A nanobody against archaeal ribosomal protein L30

The binder covers a patch of helices and loops on 50S ribosomal protein L30 from a Candidatus Bathyarchaeota archaeon, where charged side chains surround hydrophobic ones and exposed backbone. All structures and binding effects here are computed estimates, and none has been tested by experiment.

Target: MAQIQSRAGCLLAVRVRGSSGVDDHTENILKTLGLKRVNMAKIFEDTPEIRGALRKVKDRVFWSEANSQILTKLFKARSNITDEYVKERFGVDIQNLSEMLTSGKLKPQELEAKGLKTIFHLHPPKGGFRGSLKNPEGRGGEVGYRRESFKQTIERMI

Starting nanobody: QVQLQESGGGLVQPGGSLRLSCTASESIDSFYAVGWYRQISGKERELVARITIFNGNTDYSDSVKGRFTITRDNTKNTVYLQMNSLKRGDTAVYYCNAYLRIRGEVEQIWGQGTQVTVSS

Numbering runs sequentially along each chain, without an antibody scheme. The patch spans target Lys87 to Lys114, with Gly91, Val92, Lys105 and Leu106 in loops. Each variant is made from the baseline, the best design so far, and compared with it.

Variant 1. In the binder, CDR1 Ala33 rests against target Gly91, while CDR2 Gly56 makes no lasting contact. How would A33S+G56D change the interaction? Result: It likely wouldn't, as predicted binding is about the same. Ser33 hydrogen-bonds to the Gly91 backbone and Asp56 finds no partner. The new bond may only repay the cost of taking a hydroxyl out of water. Neither substitution is kept.

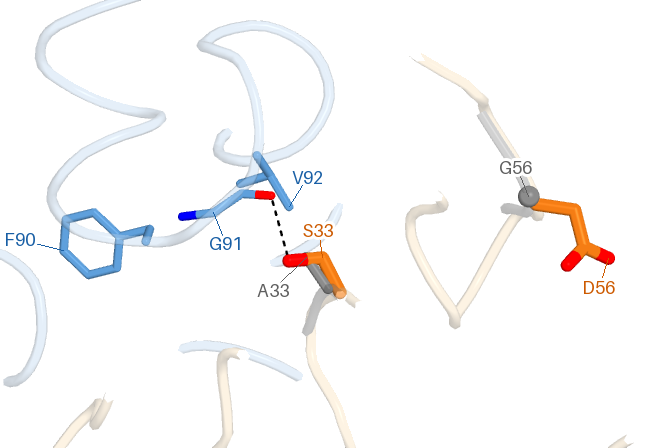
A33S+G56D near target Phe90, Gly91 and Val92, with old side chains gray, new ones orange and target residues blue. These views use one predicted model apiece and draw its polar contacts as dashes; the text goes by what most predictions agree on, which may be fewer bonds.

Variant 2. Binder Phe54 in CDR2 lies against target Glu99 and Lys105. Binder Tyr99 in CDR3 covers target Glu88 through Gly91 and hydrogen-bonds to the Lys87 and Glu88 backbone. Should we worry about F54V+Y99E? Result: Yes, binding is predicted to worsen greatly. No reliable bound arrangement emerges. Losing both rings probably removes much packing, and the new glutamate may be repelled by Glu88.

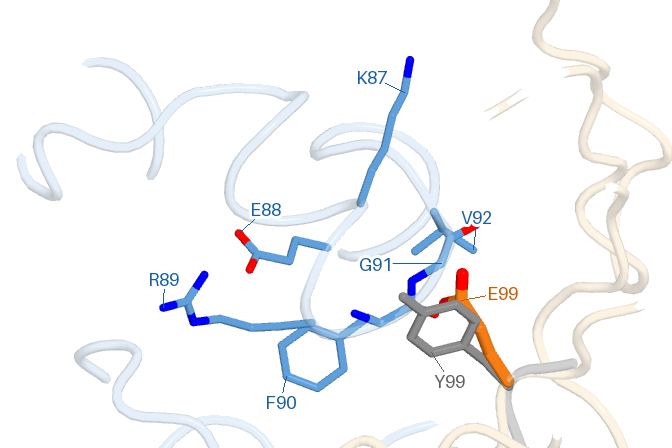
Y99E laid onto the baseline's pose, with target Lys87 through Val92.

Variant 3. Binder Arg50 in CDR2 touches target Gly91 and hydrogen-bonds to the Lys87 and Gly91 backbone; binder Phe54 meets Glu99 and Lys105. Is the binder worse after R50W+F54Y? Result: Yes, it is predicted to bind far worse. The model cannot place it with confidence. A rigid indole may fit poorly where arginine bends toward the backbone, but the added hydroxyl at 54 could also be responsible.

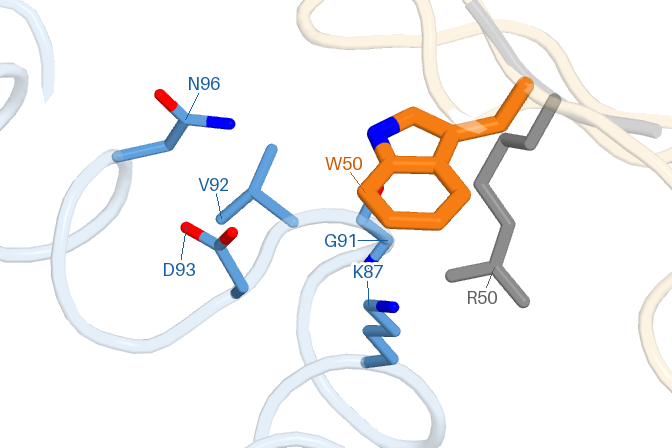
R50W beside target Lys87, Gly91, Val92, Asp93 and Asn96.

Variant 4. Consider again binder Arg50, bonded to the target backbone, and Phe54, against target Glu99 and Lys105. Does R50Q+F54Y damage binding? Result: It does; predicted binding suffers severely. Again there is no dependable pose. Suspicion falls on the shared F54Y, although both variants also remove the arginine.

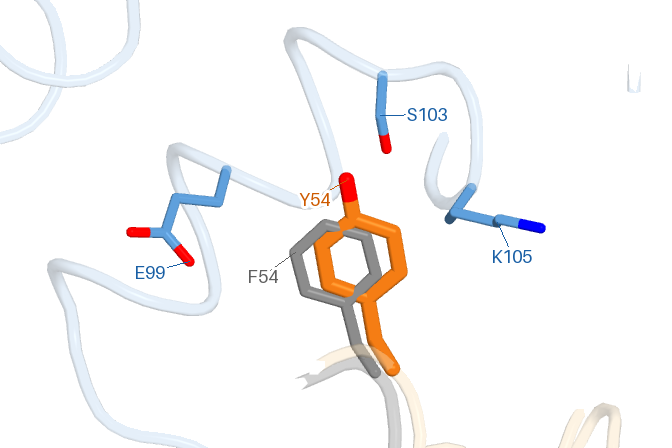
F54Y beside target Glu99, Ser103 and Lys105.

Variant 5. Binder Thr52 in CDR2 touches target Val92 and Asn96 and hydrogen-bonds to the latter, while binder Ala33 sits on Gly91. How would A33S+T52V change the interaction? Result: It is predicted to strengthen it. Ser33 bonds to the Gly91 backbone, and Val52 keeps the packing without the hydrogen bond. Valine has threonine's shape with a methyl replacing the hydroxyl, which plausibly suits hydrophobic Val92, though neither substitution is tested alone. Both enter the baseline.

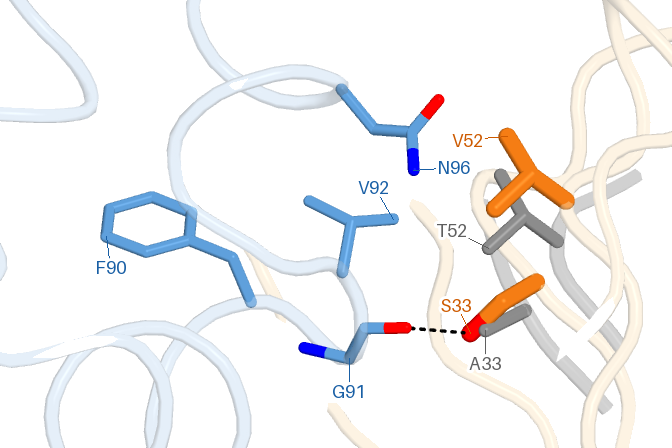
A33S+T52V with target Phe90, Gly91, Val92 and Asn96.

Variant 6. Binder Arg50 now touches and hydrogen-bonds to target Gly91, and binder Tyr99 still lines the stretch from Lys87 to Gly91. Might R50Y+Y99L wreck binding? Result: Yes, the prediction is much worse. No trustworthy complex forms. Leucine offers neither a flat face nor a hydrogen-bonding group, and a ring at 50 may crowd the loop. The baseline stands.

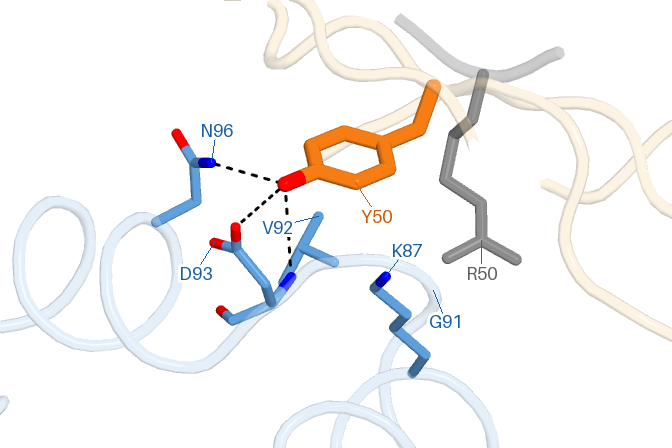
R50Y near target Lys87, Gly91, Val92, Asp93 and Asn96.

Variant 7. Binder Tyr32 in CDR1 presses on target Met100 and Leu106 and hydrogen-bonds to Glu110; binder Tyr99 lies along Lys87 to Gly91. Is the binder worse after Y32Q+Y99S? Result: Yes, it is expected to bind worse. Gln32 retains only Met100, and Ser99 bonds to the Phe90 backbone. Binder Gln108 takes over the backbone bonds to Lys87 and Glu88, while binder Asp59 approaches the like-charged target Asp93. The replacement bonds apparently cannot make up for the lost aromatic packing.

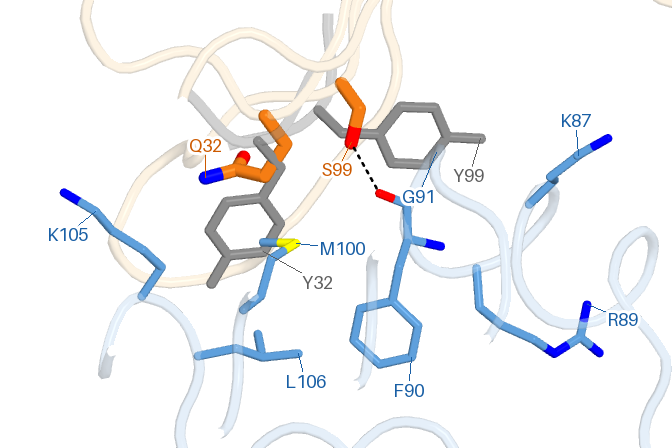
Y32Q+Y99S among target Lys87, Arg89, Phe90, Gly91, Met100, Lys105 and Leu106.

Variant 8. Binder Tyr32 contacts target Met100, Leu106 and Glu110, whereas binder Gly56 has no steady partner. Does Y32F+G56D damage binding? Result: It doesn't; predicted binding improves. Phe32 gives up the Glu110 bond, keeps Met100 and Leu106, and adds target Phe90. A wholly nonpolar ring probably settles better into this hydrophobic cluster. Asp56 makes no lasting contact, but an indirect contribution remains possible. Both join the baseline.

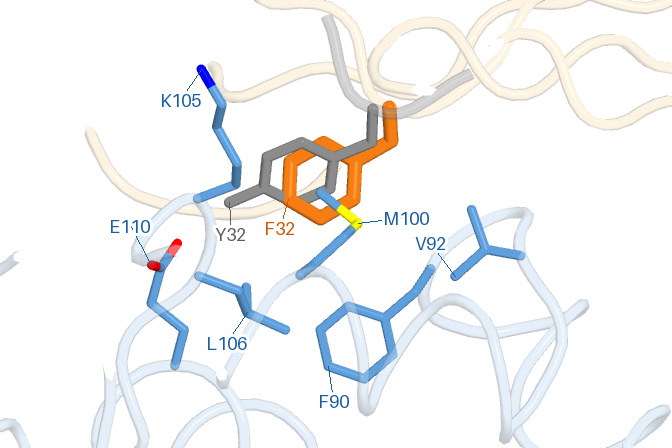
Y32F with target Phe90, Val92, Met100, Lys105, Leu106 and Glu110.

Variant 9. Binder Phe32 sits among target Phe90, Met100 and Leu106, and binder Phe54 now touches Glu99, Met100 and Lys105. How would F32W+F54W change the interaction? Result: It would weaken it sharply, by prediction. Trp32 keeps the same neighbors, while Trp54 leaves Glu99 and gains Val92 and Asn96. Binder Tyr99 loses its packing against Glu88 and Arg89, suggesting that the extra bulk disturbs the fit farther along the interface.

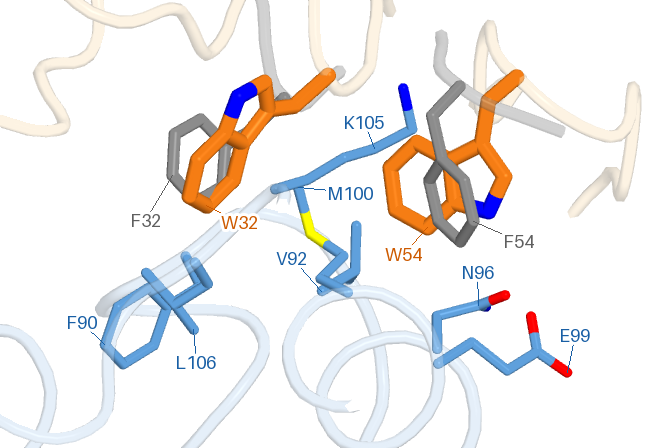
F32W+F54W among target Phe90, Val92, Asn96, Glu99, Met100, Lys105 and Leu106.

Variant 10. Binder Phe54 leans on target Glu99, Met100 and Lys105, and binder Tyr99 on Glu88 through Gly91. Should F54D+Y99R worry us? Result: Yes, modeled binding falls steeply. The binder has no convincing placement. Charges that might pair with Lys105 or Glu88 could equally be repelled by Glu99 or Arg89, and neither newcomer is likely to pack as a ring does.

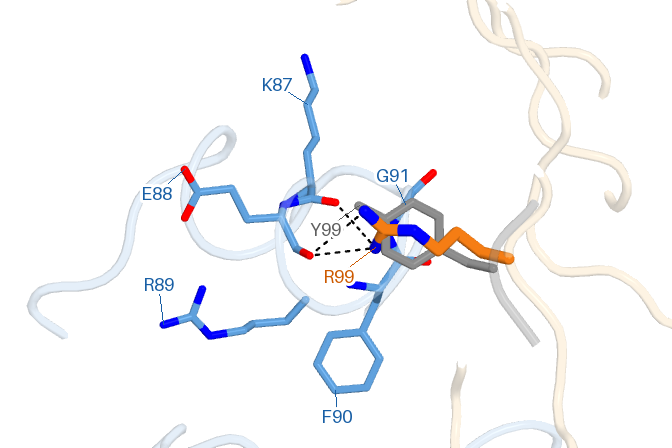
Y99R beside target Lys87 through Gly91.

Variant 11. Binder Phe32 meets target Phe90, Met100 and Leu106, while binder Val52 meets Val92 and Asn96. Is the binder worse after F32P+V52Y? Result: Yes, far worse in the prediction. The pose shifts: Pro32 touches only Gly91, and Tyr52 keeps its neighbors and bonds to target Asp93. Binder Phe54 gains Asn96 and binder Asn57 gains Glu99, but binder Tyr99 loses its backbone bonds, and binder Asp59 trades a Lys87 salt bridge for proximity to Asp93. Vacating the hydrophobic cluster while enlarging 52 probably unseats the binder.

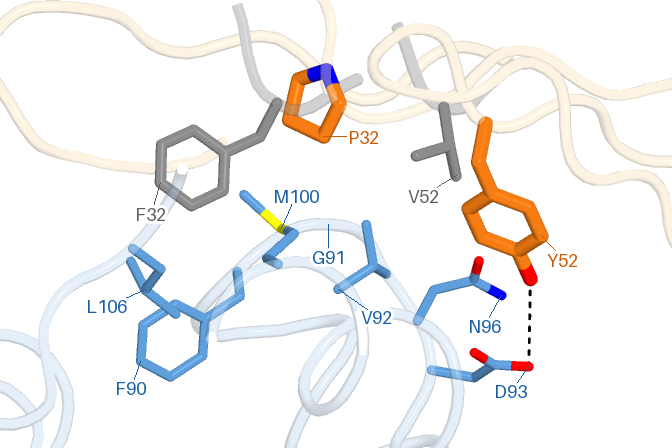
F32P+V52Y with target Phe90 through Asp93, Asn96, Met100 and Leu106.

Variant 12. Binder Asn57 in CDR2 hydrogen-bonds to target Asn96, and binder Glu105 in CDR3 has no steady contact. Does N57Y+E105Y damage binding? Result: It doesn't; predicted binding is stable. Tyr57 lies against Asn96, perhaps exchanging a bond for packing of similar value, and Tyr105 stays unengaged. The baseline is unchanged.

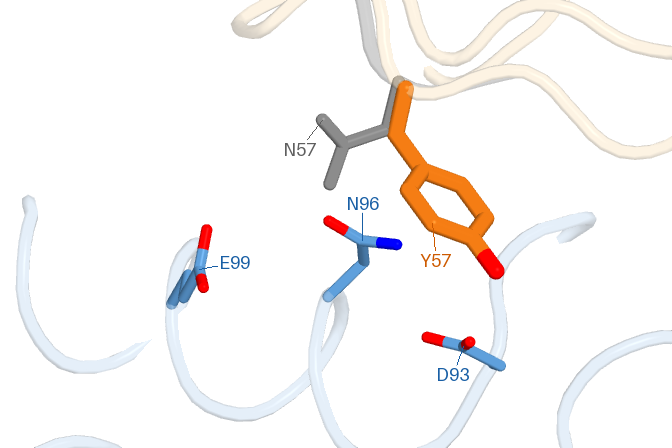
N57Y near target Asp93, Asn96 and Glu99.

Variant 13. Binder Asp59 in CDR2 forms a salt bridge with target Lys87, and binder Tyr99 both packs and bonds to the backbone nearby. How would D59G+Y99W change the interaction? Result: Little change is predicted. The salt bridge and backbone bonds disappear, but Trp99 still covers Glu88 through Gly91. Those polar links seem dispensable when a broad ring holds this spot. Neither substitution is adopted.

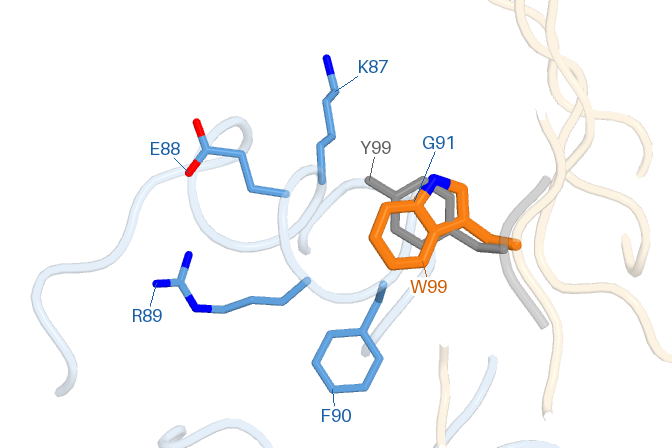
Y99W against target Lys87 through Gly91.

Variant 14. Binder Arg50 by now only rests against target Gly91, while binder Tyr99 packs and bonds along Lys87 to Gly91. Could R50Q+Y99H wreck binding? Result: No, it seems to leave predicted binding alone. Gln50 bonds to the Gly91 backbone. His99 preserves the Lys87 and Glu88 backbone bonds but packs only on Phe90 and Gly91, so a smaller polar ring may suffice. Tolerance of Gln50 points further toward F54Y in variant 4, though the background differs. The baseline holds.

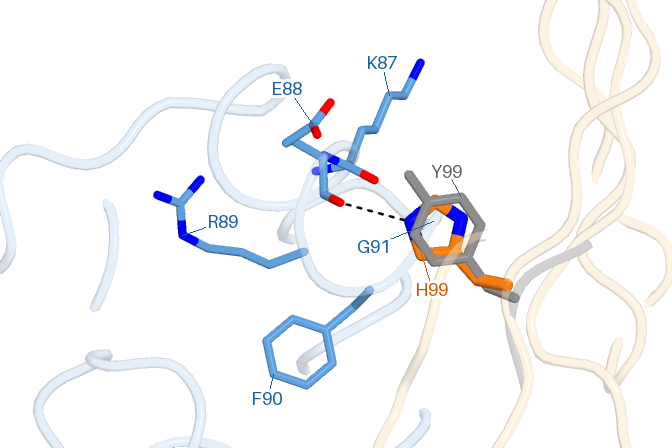
Y99H against target Lys87 through Gly91.

Variant 15. Binder Ser33 hydrogen-bonds to the target Gly91 backbone. Binder Val106 in CDR3 touches Phe90 and bonds through its own backbone to Lys114. Is the binder worse after S33N+V106M? Result: Yes, it is predicted to bind much worse. No credible pose is found. Both side chains grow, so crowding is plausible, but there are no contacts to show which is responsible.

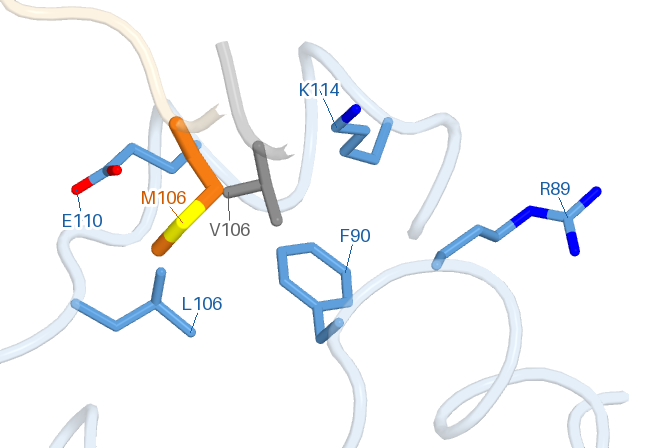
V106M near target Arg89, Phe90, Leu106, Glu110 and Lys114.

The best design overall is variant 8, carrying Y32F+A33S+T52V+G56D. It is predicted to bind far better than the start, with a confidently modeled interface.

Final nanobody: QVQLQESGGGLVQPGGSLRLSCTASESIDSFFSVGWYRQISGKERELVARIVIFNDNTDYSDSVKGRFTITRDNTKNTVYLQMNSLKRGDTAVYYCNAYLRIRGEVEQIWGQGTQVTVSS

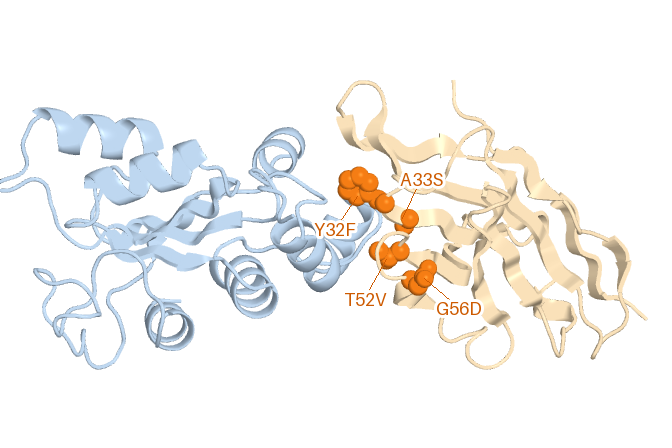
The final complex, with the target pale blue, the binder pale orange and side chains that differ from the start as orange spheres.

What does this target want? The predictions favor close nonpolar packing: binder Phe32 against target Phe90, Met100 and Leu106, Val52 against Val92, and Phe54 against Glu99, Met100 and Lys105. They also favor a small residue at binder 33 facing Gly91, and an aromatic at binder 99, where tyrosine, tryptophan and histidine all appear workable. Binder Asn55 bonds to Asn96 and Glu99, and binder Arg101 to Glu110 and the Lys105 backbone, but neither is varied. Positions 56, 57, 59 and 105 look permissive, and 50 accepts arginine or glutamine.

Because substitutions come in pairs, the cautions are provisional. The predictions argue against replacing Phe54, removing the ring at 32 or 99, putting a ring at 50 or 52, and enlarging 32 with 54 or 33 with 106. On this surface, they favor a snug fit over additional hydrogen bonds.